User: The target is a zinc finger CHC2-type domain-containing protein from a Gammaproteobacteria bacterium: MSLAPIPQEFINELLARVDIVQLIDARVPLRKKGKNYIACCPFHAEKTPSFTVTPEKQFYYCFGCSVGGNALSFLMEYEKLSFVEAVYTSSATSKTSRI
The starting binder is a nanobody: QVQLQESGGGLVQAGGSLRLSCAASGGTTGIDVMGWFRQAPGKEREFVAASNKSAGYTYYADSVRGRFTISRDNAKNTVYLEMNSLKPEDTAVYYCAAASFLASRPKDPRSYDFWGQGTQVTVSS

This is the structural model for those sequences.
């Protein structure tokens, strides 16, 4: 009998503990604009910033190419990680401001 | 397995309105994105609108922005598409689709794991 899949409750708790702004900023330098953060999208070429990170929703979205998601999906897209690898990476970086 | 059931299609005059519904049932844990695609005869299936549950983001194709509104009732696991100012070019079969919280490209039909059977919308001039 294999172990159960990663429980949704664990995933929800993990996402609640990770700050998507800090996680993304460590990889893609963000600039604050109002309540949100912006950058040129790392997933398509552009000169005008359309990649937006919304701290209130803990969600990123690109108005140029419509990619968007949570911290786990960002890691999977940006670092080419599997779901399990992204869970491990985000778990290791929760409260990364400790150092 | 997740099952999606659309309703609300029909025949309507240009300029009129319709409201589509899509109810999800079965093992819906982990479903985050629900949306609508449409396919007219002889054309590729195209994105219409989507909404995610976790962040409340809504996404629209440019051709429907300002005329269509997507909304959700999470207690009923149901997504709605309110279509106003309908045009003959909106005539198509409308498909409901659902994807997990890991989906990152809601306008891409390949991001969706579950599909409904479709409901016909016909807009006459």
């Amino acid at each position: 009998m294999s172990l159960a899949p990663i429980p949704q409750e664990f995933i929800n708790e993990l996402l609640a503990r990770v700050d998507i702004v800090q996680l993304i900023d460590a990889r893609v330098p963000l600039r604050k604009k109002g309540k949100n953060y912006i950058a040129c999208c790392p997933f398509h070429a552009e000169k005008t910033p359309s990649f937006t990170v919304t701290p209130e929703k803990q969600f990123y979205y690109c108005f140029g190419c419509s990619v968007g998601g949570n911290a786990l999906s960002f890691l999977m897209e940006y670092e080419k990680l599997s779901f399990v690898e992204a869970v491990y990476t985000s778990s290791a970086t929760s409260k990364t401001s400790r150092i | 397995q997740v099952q999606l059931q659309e309703s609300g299609g029909g025949l309507v005059q240009a300029g009129g309105s319709l409201r589509l519904s899509c109810a999800a049932s079965g093992g819906t844990t982990g479903i985050d994105v629900m949306g609508w695609f449409r396919q007219a005869p002889g054309k590729e299936r195209e994105f219409v609108a989507a909404s995610n549950k976790s962040a409340g983001y809504t996404y629209y194709a440019d051709s429907v922005r300002g005329r269509f509104t997507i909304s959700r009732d999470n207690a009923k696991n149901t997504v709605y598409l309110e279509m106003n100012s309908l045009k003959p070019e909106d005539t198509a079969v409308y498909y409901c689709a659902a994807a997990s919280f890991l989906a990152s490209r809601p306008k891409d039909p390949r991001s969706y794991d579950f599909w409904g059977q479709g409901t016909q919308v016909t807009v006459s001039s």
How does it sit?

Expert: Every structure and effect here is a model's prediction of the interface, not a measurement. Residues are numbered sequentially along each chain, not by an antibody scheme.

The binder's CDR2 lies against the target's K57 and strand residues F59 and Y61. CDR3 reaches from the target's S66–G68 strand to a hydrophobic helical patch of I11, M76 and F83, with a salt bridge to the target's E77. CDR1 touches the target's Q8. All changes are in the binder, and each variant is built on and compared with the best design so far, the reference.

User: In CDR2, Y57 hydrogen-bonds to the target's T54 and rests on its K57, F59 and Y61, while Y59 meets the target's Y61. Estimate whether Y57→F + Y59→W improves, impairs or maintains binding.

Expert: It likely improves binding, and both changes enter the reference. F57 gives up the target's T54 and K57 but keeps its F59 and Y61. W59 covers those same rings and hydrogen-bonds to the target's S66 backbone. Broader aromatic packing may outweigh the losses, which include some packing by the binder's N52 and S104.

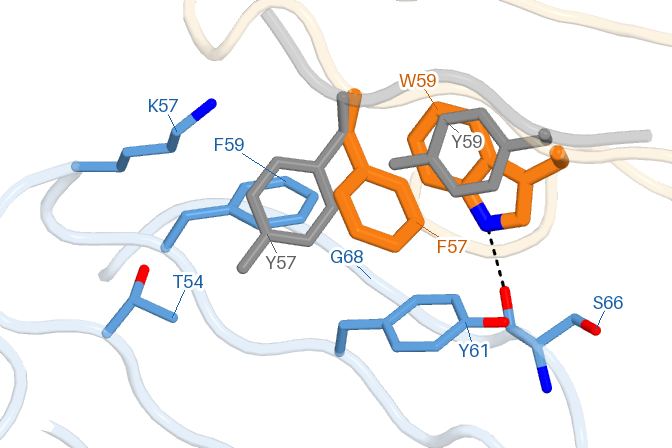
Y57→F + Y59→W near the target's F59, Y61 and S66, with old side chains gray, new ones orange and target residues blue. Only one of the repeated predictions is pictured each time, with dashes for its possible hydrogen bonds; the discussion ignores those that don't recur across predictions.

User: F57 lies on the target's F59 and Y61, and S100 in CDR3 has no steady contact. Does F57→I + S100→N bind more tightly?

Expert: No, predicted binding is weaker. I57 meets the same rings, and N100 only grazes the target's L3. A branched side chain may fit them less well than a flat ring, though either change could be responsible.

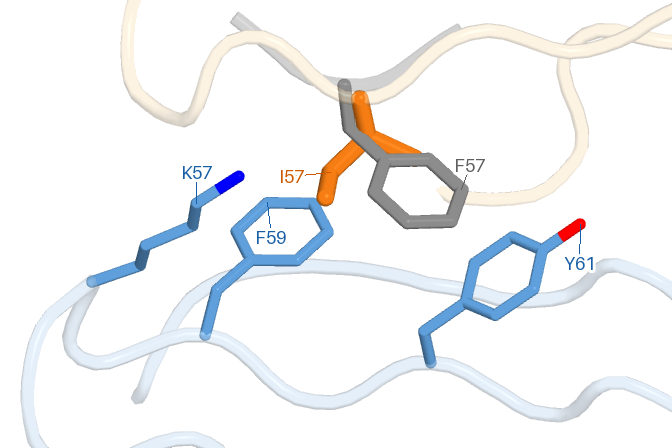
F57→I beside the target's K57, F59 and Y61.

User: A55 in CDR2 touches the target's K57 and F59, with a backbone hydrogen bond to the former. F101 in CDR3 packs against the target's I11 and F83, its backbone bonded to N70. Does A55→Y + F101→L undermine the reference?

Expert: Yes, in the prediction. Y55 keeps only the target's F59, and L101 trades the target's F83 for Q8. The binder's L102 gains the target's L72, while T29 loses Q8. Losing hold of the target's K57 or F83 could explain the decline.

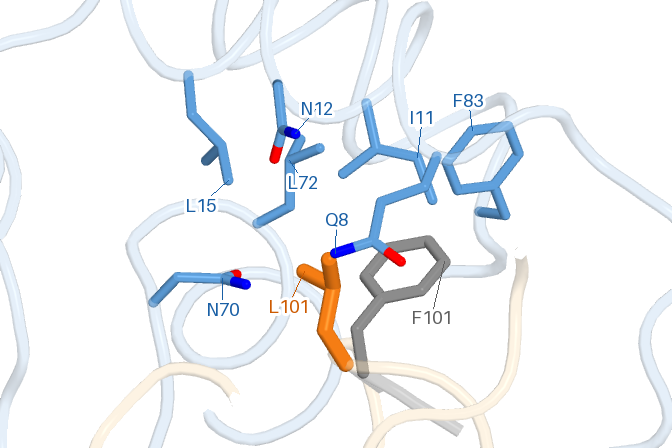
F101→L among the target's Q8, I11, N70 and F83.

User: R105 in CDR3 lies along the target's V67 and forms the salt bridge to E77. Indicate whether F101→L + R105→S, also altering the ring on the target's I11 and F83, raises, lowers or preserves binding.

Expert: It lowers predicted binding sharply, leaving no reliable pose. Serine cannot form a salt bridge, which may explain why this fares worse than the previous F101→L variant.

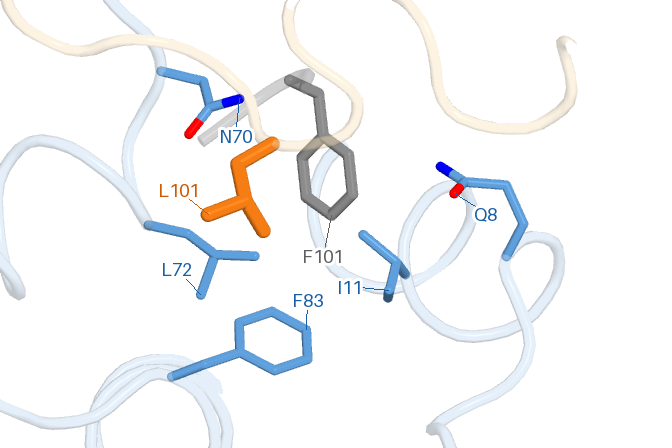
F101→L laid onto the reference pose, near the target's I11, N70 and F83.

User: G30 in CDR1 brushes the target's Q8, and F57 sits on its F59 and Y61. Classify the effect of G30→F + F57→K on binding as increased, decreased or unchanged.

Expert: Greatly decreased, the model predicts, with no trustworthy placement. Lysine probably suits the aromatic patch poorly, particularly near the target's own positively charged K57, but the new ring at 30 may contribute.

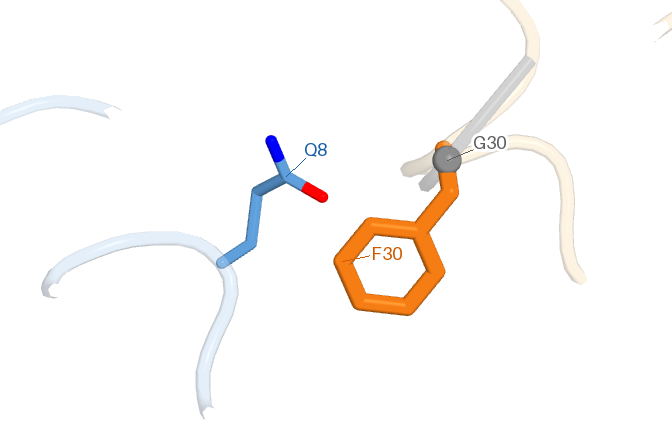
G30→F laid onto the reference pose, beside the target's Q8.

User: F101 and its neighbor L102 share the target's F83, and reach its I11 and M76 respectively. How does F101→N + L102→R stack up against the reference?

Expert: Far behind in predicted binding. N101 retains only the backbone bond to the target's N70, while R102 still lies on the target's M76 and F83. Lost packing and a charge on a greasy surface are both plausible costs.

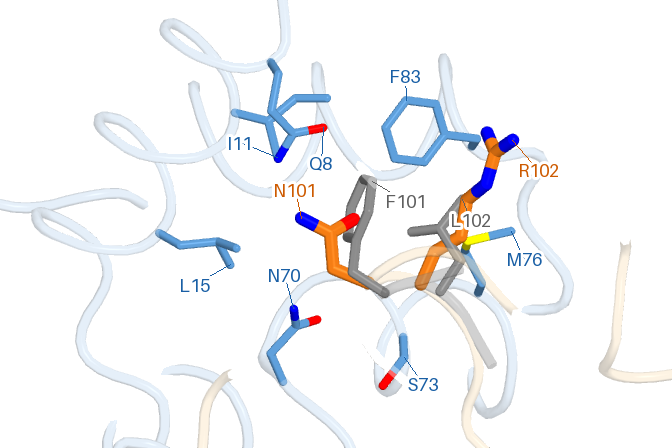
F101→N + L102→R near the target's I11, N70, M76 and F83.

User: S104 in CDR3 hydrogen-bonds to the target's E77 and pairs backbone to backbone with its G68. G30 just reaches the target's Q8. What is your estimate for G30→R + S104→I?

Expert: It likely improves binding, and both changes join the reference. R30 hydrogen-bonds to the target's Q8 and I6 backbone. I104 keeps the backbone pairing and swaps serine's side-chain bond for packing against the target's V67 and E77. Arginine's reach and isoleucine's larger nonpolar surface may both help.

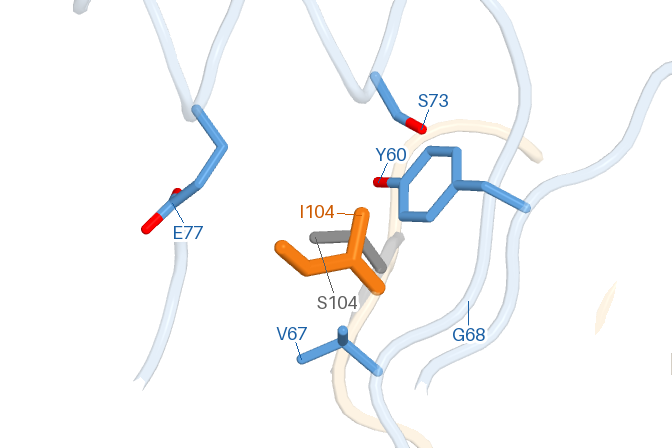
S104→I beside the target's V67, G68 and E77.

User: With I104 against the target's V67 and E77, and S100 lacking a steady partner, does S100→N + I104→S bind more tightly?

Expert: No, binding is expected to weaken. S104 regains its bond to the target's E77 but loses the packing, and N100 merely skims the target's M1. This suggests packing is worth more at 104, although S100→N, present in an earlier weaker variant too, could be the cause.

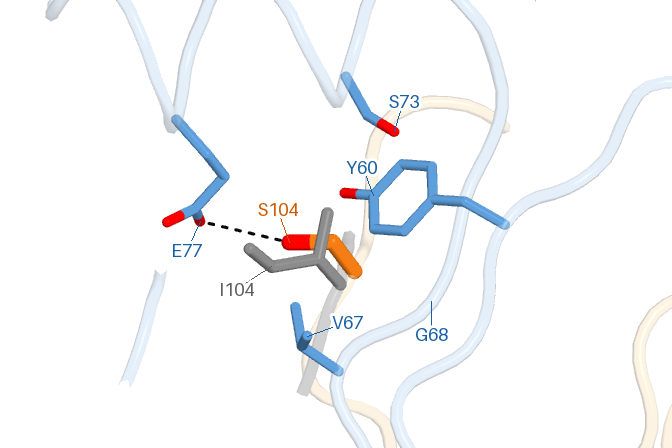
I104→S beside the target's V67, G68 and E77.

User: F57 covers the target's F59 and Y61, and L102 its M76 and F83. Does F57→V + L102→Y undermine that fit?

Expert: Yes, severely in the model, which cannot place the binder with confidence. Valine may cover too little of the rings, and tyrosine may crowd the helical patch.

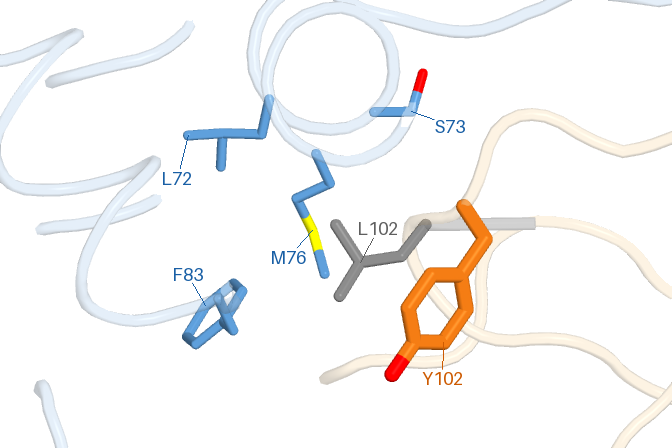
L102→Y near the target's L72, M76 and F83.

User: N52 in CDR2 lightly touches the target's F59, which F57 contacts along with Y61. Does N52→M + F57→V raise, lower or preserve binding?

Expert: It lowers predicted binding steeply, without a dependable pose. Both F57→V variants fare badly, casting suspicion on valine without isolating it.

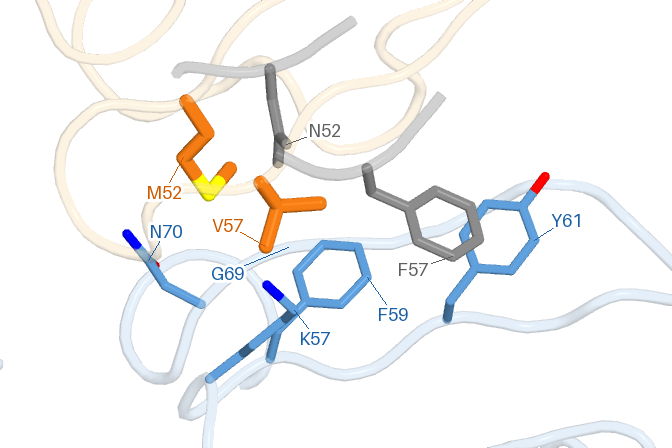
N52→M + F57→V near the target's F59, Y61 and N70.

User: L102 meets the target's M76 and F83, and I104 its V67 and E77. How would you classify L102→R + I104→H?

Expert: Predicted binding is heavily decreased, and the pose is uncertain. Both changes replace aliphatic side chains with polar ones, probably weakening CDR3's hydrophobic packing.

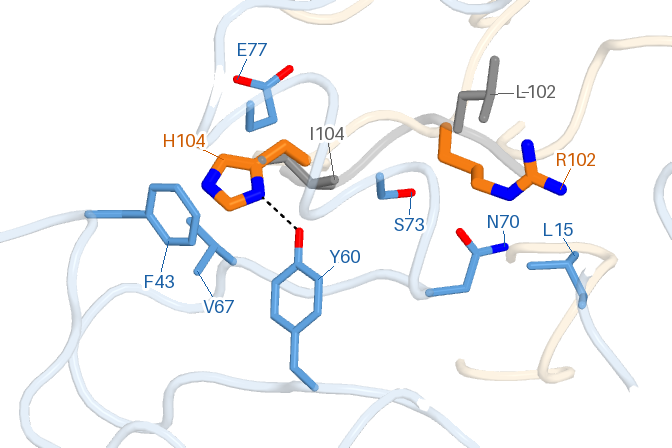
L102→R + I104→H near the target's V67, S73 and E77.

User: T29 in CDR1 rests on the target's Q8, and L102 on its M76 and F83. How does T29→V + L102→A compare?

Expert: It is predicted to fall far behind, with no convincing arrangement. Valine roughly preserves threonine's shape, so alanine's short reach is the likelier cause, though unproven.

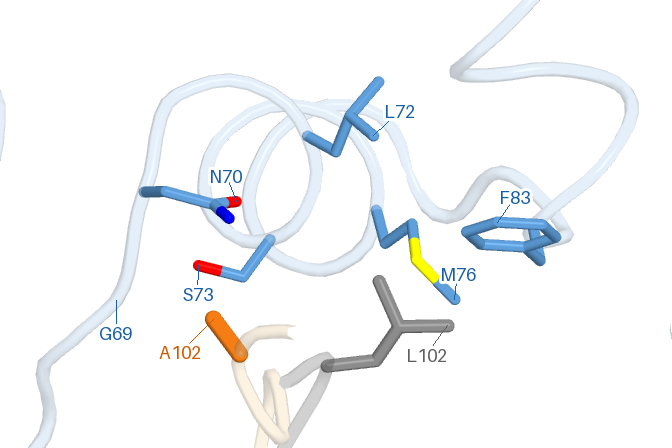
L102→A near the target's L72, M76 and F83.

User: F57 faces the target's F59 and Y61, and F101 its I11 and F83. Estimate the effect of F57→W + F101→W.

Expert: It likely impairs binding greatly, and no clear pose emerges. Aromatic character alone seems insufficient: tryptophan may be too bulky at one or both sites.

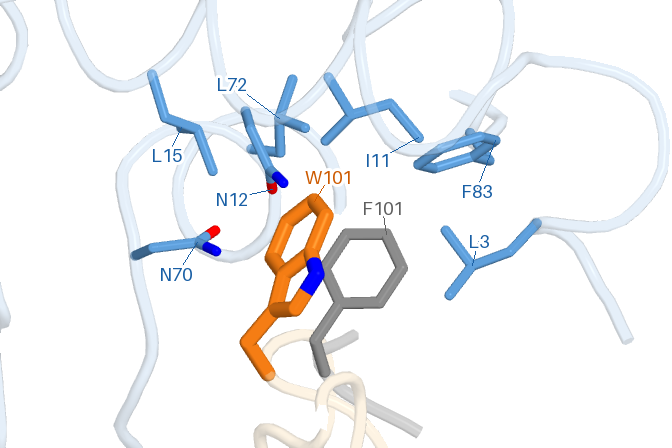
F101→W among the target's I11, L15, L72 and F83.

User: Does L102→M + I104→N bind more tightly, given that L102 contacts the target's M76 and F83, and I104 its V67 and E77?

Expert: No, predicted binding is much weaker and the placement unreliable. Asparagine offers less nonpolar surface, while flexible methionine may not reproduce leucine's fit.

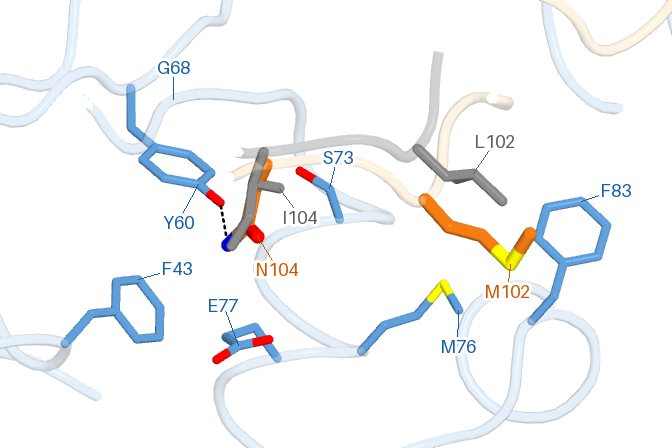
L102→M + I104→N near the target's G68, M76, E77 and F83.

User: T29 touches the target's Q8, and L102 its M76 and F83. Does T29→N + L102→M undermine the reference?

Expert: Yes, by a wide predicted margin, again without a settled pose. The shared methionine hints that shape matters at 102, but there are no contacts to confirm this.

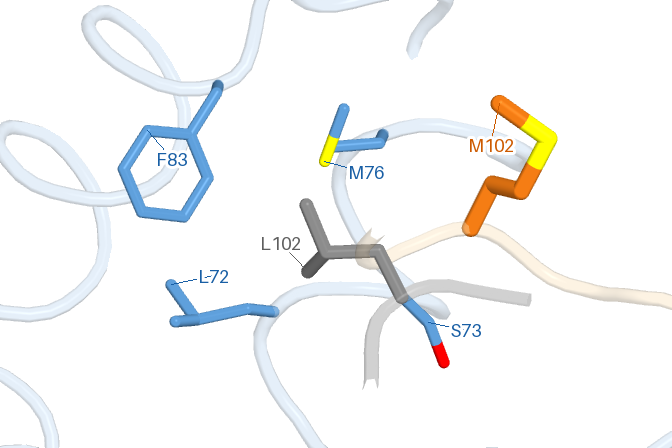
L102→M beside the target's L72, M76 and F83.

User: P106 in CDR3 grazes the target's S66, and F57 lies across its F59 and Y61. Indicate what F57→D + P106→L does to binding.

Expert: The model lowers it drastically and finds no secure pose. Aspartate puts a charge against aromatic rings, and removing proline may loosen CDR3.

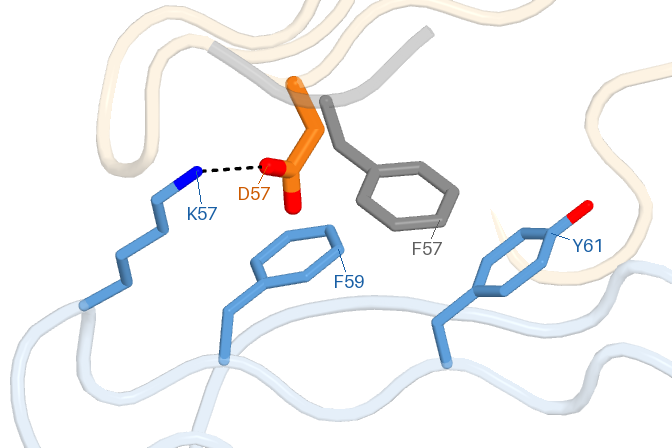
F57→D beside the target's K57, F59 and Y61.

User: R30 hydrogen-bonds to the target's I6 and Q8, and F101 nestles against its I11 and F83. Classify R30→D + F101→H.

Expert: Strongly decreased in predicted binding, with the placement unresolved. Aspartate lacks arginine's reach and hydrogen-bond donors, and histidine may be too polar for the helical patch.

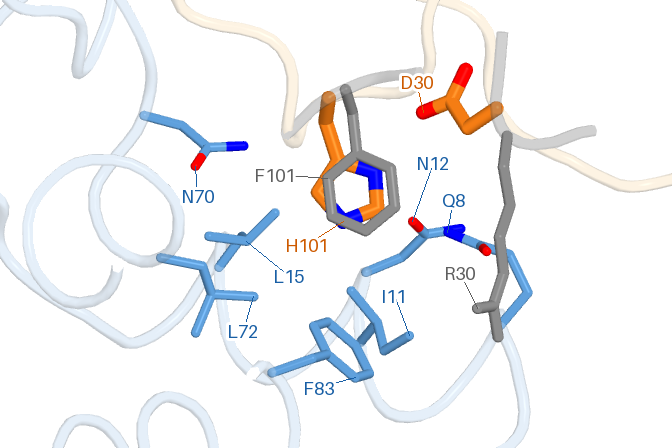
R30→D + F101→H near the target's Q8, I11 and F83.

User: Which design is best overall?

Expert: The one carrying G30→R + Y57→F + Y59→W + S104→I, predicted to bind far better than the start, with a confident interface: QVQLQESGGGLVQAGGSLRLSCAASGGTTRIDVMGWFRQAPGKEREFVAASNKSAGFTWYADSVRGRFTISRDNAKNTVYLEMNSLKPEDTAVYYCAAASFLAIRPKDPRSYDFWGQGTQVTVSS

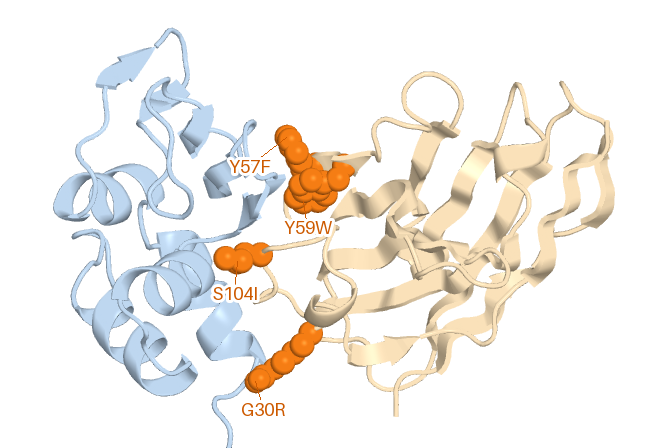
The final complex, with the target pale blue, the binder pale orange and side chains that differ from the start as orange spheres.

User: What does this target want from a binder?

Expert: The predictions favor well-fitted hydrophobic side chains on two patches. The binder's F57 and W59 cover the aromatic strand around the target's F59, with small A55 alongside. F101 and L102 fit the target's I11, M76 and F83. Nearby, the predictions favor nonpolar I104 and positively charged R105 against the target's V67 and E77, with the CDR3 backbone bonded to its G68 and N70. At the edges, long hydrogen-bond donors suit: R30 for the target's I6 and Q8, and K107, which is never varied, for its S66.

The predictions argue against charged, smaller or bulkier replacements for F57, F101 and L102, polar residues at 104, and giving up the salt bridge. Since every change comes paired with another, each single-position preference remains an inference.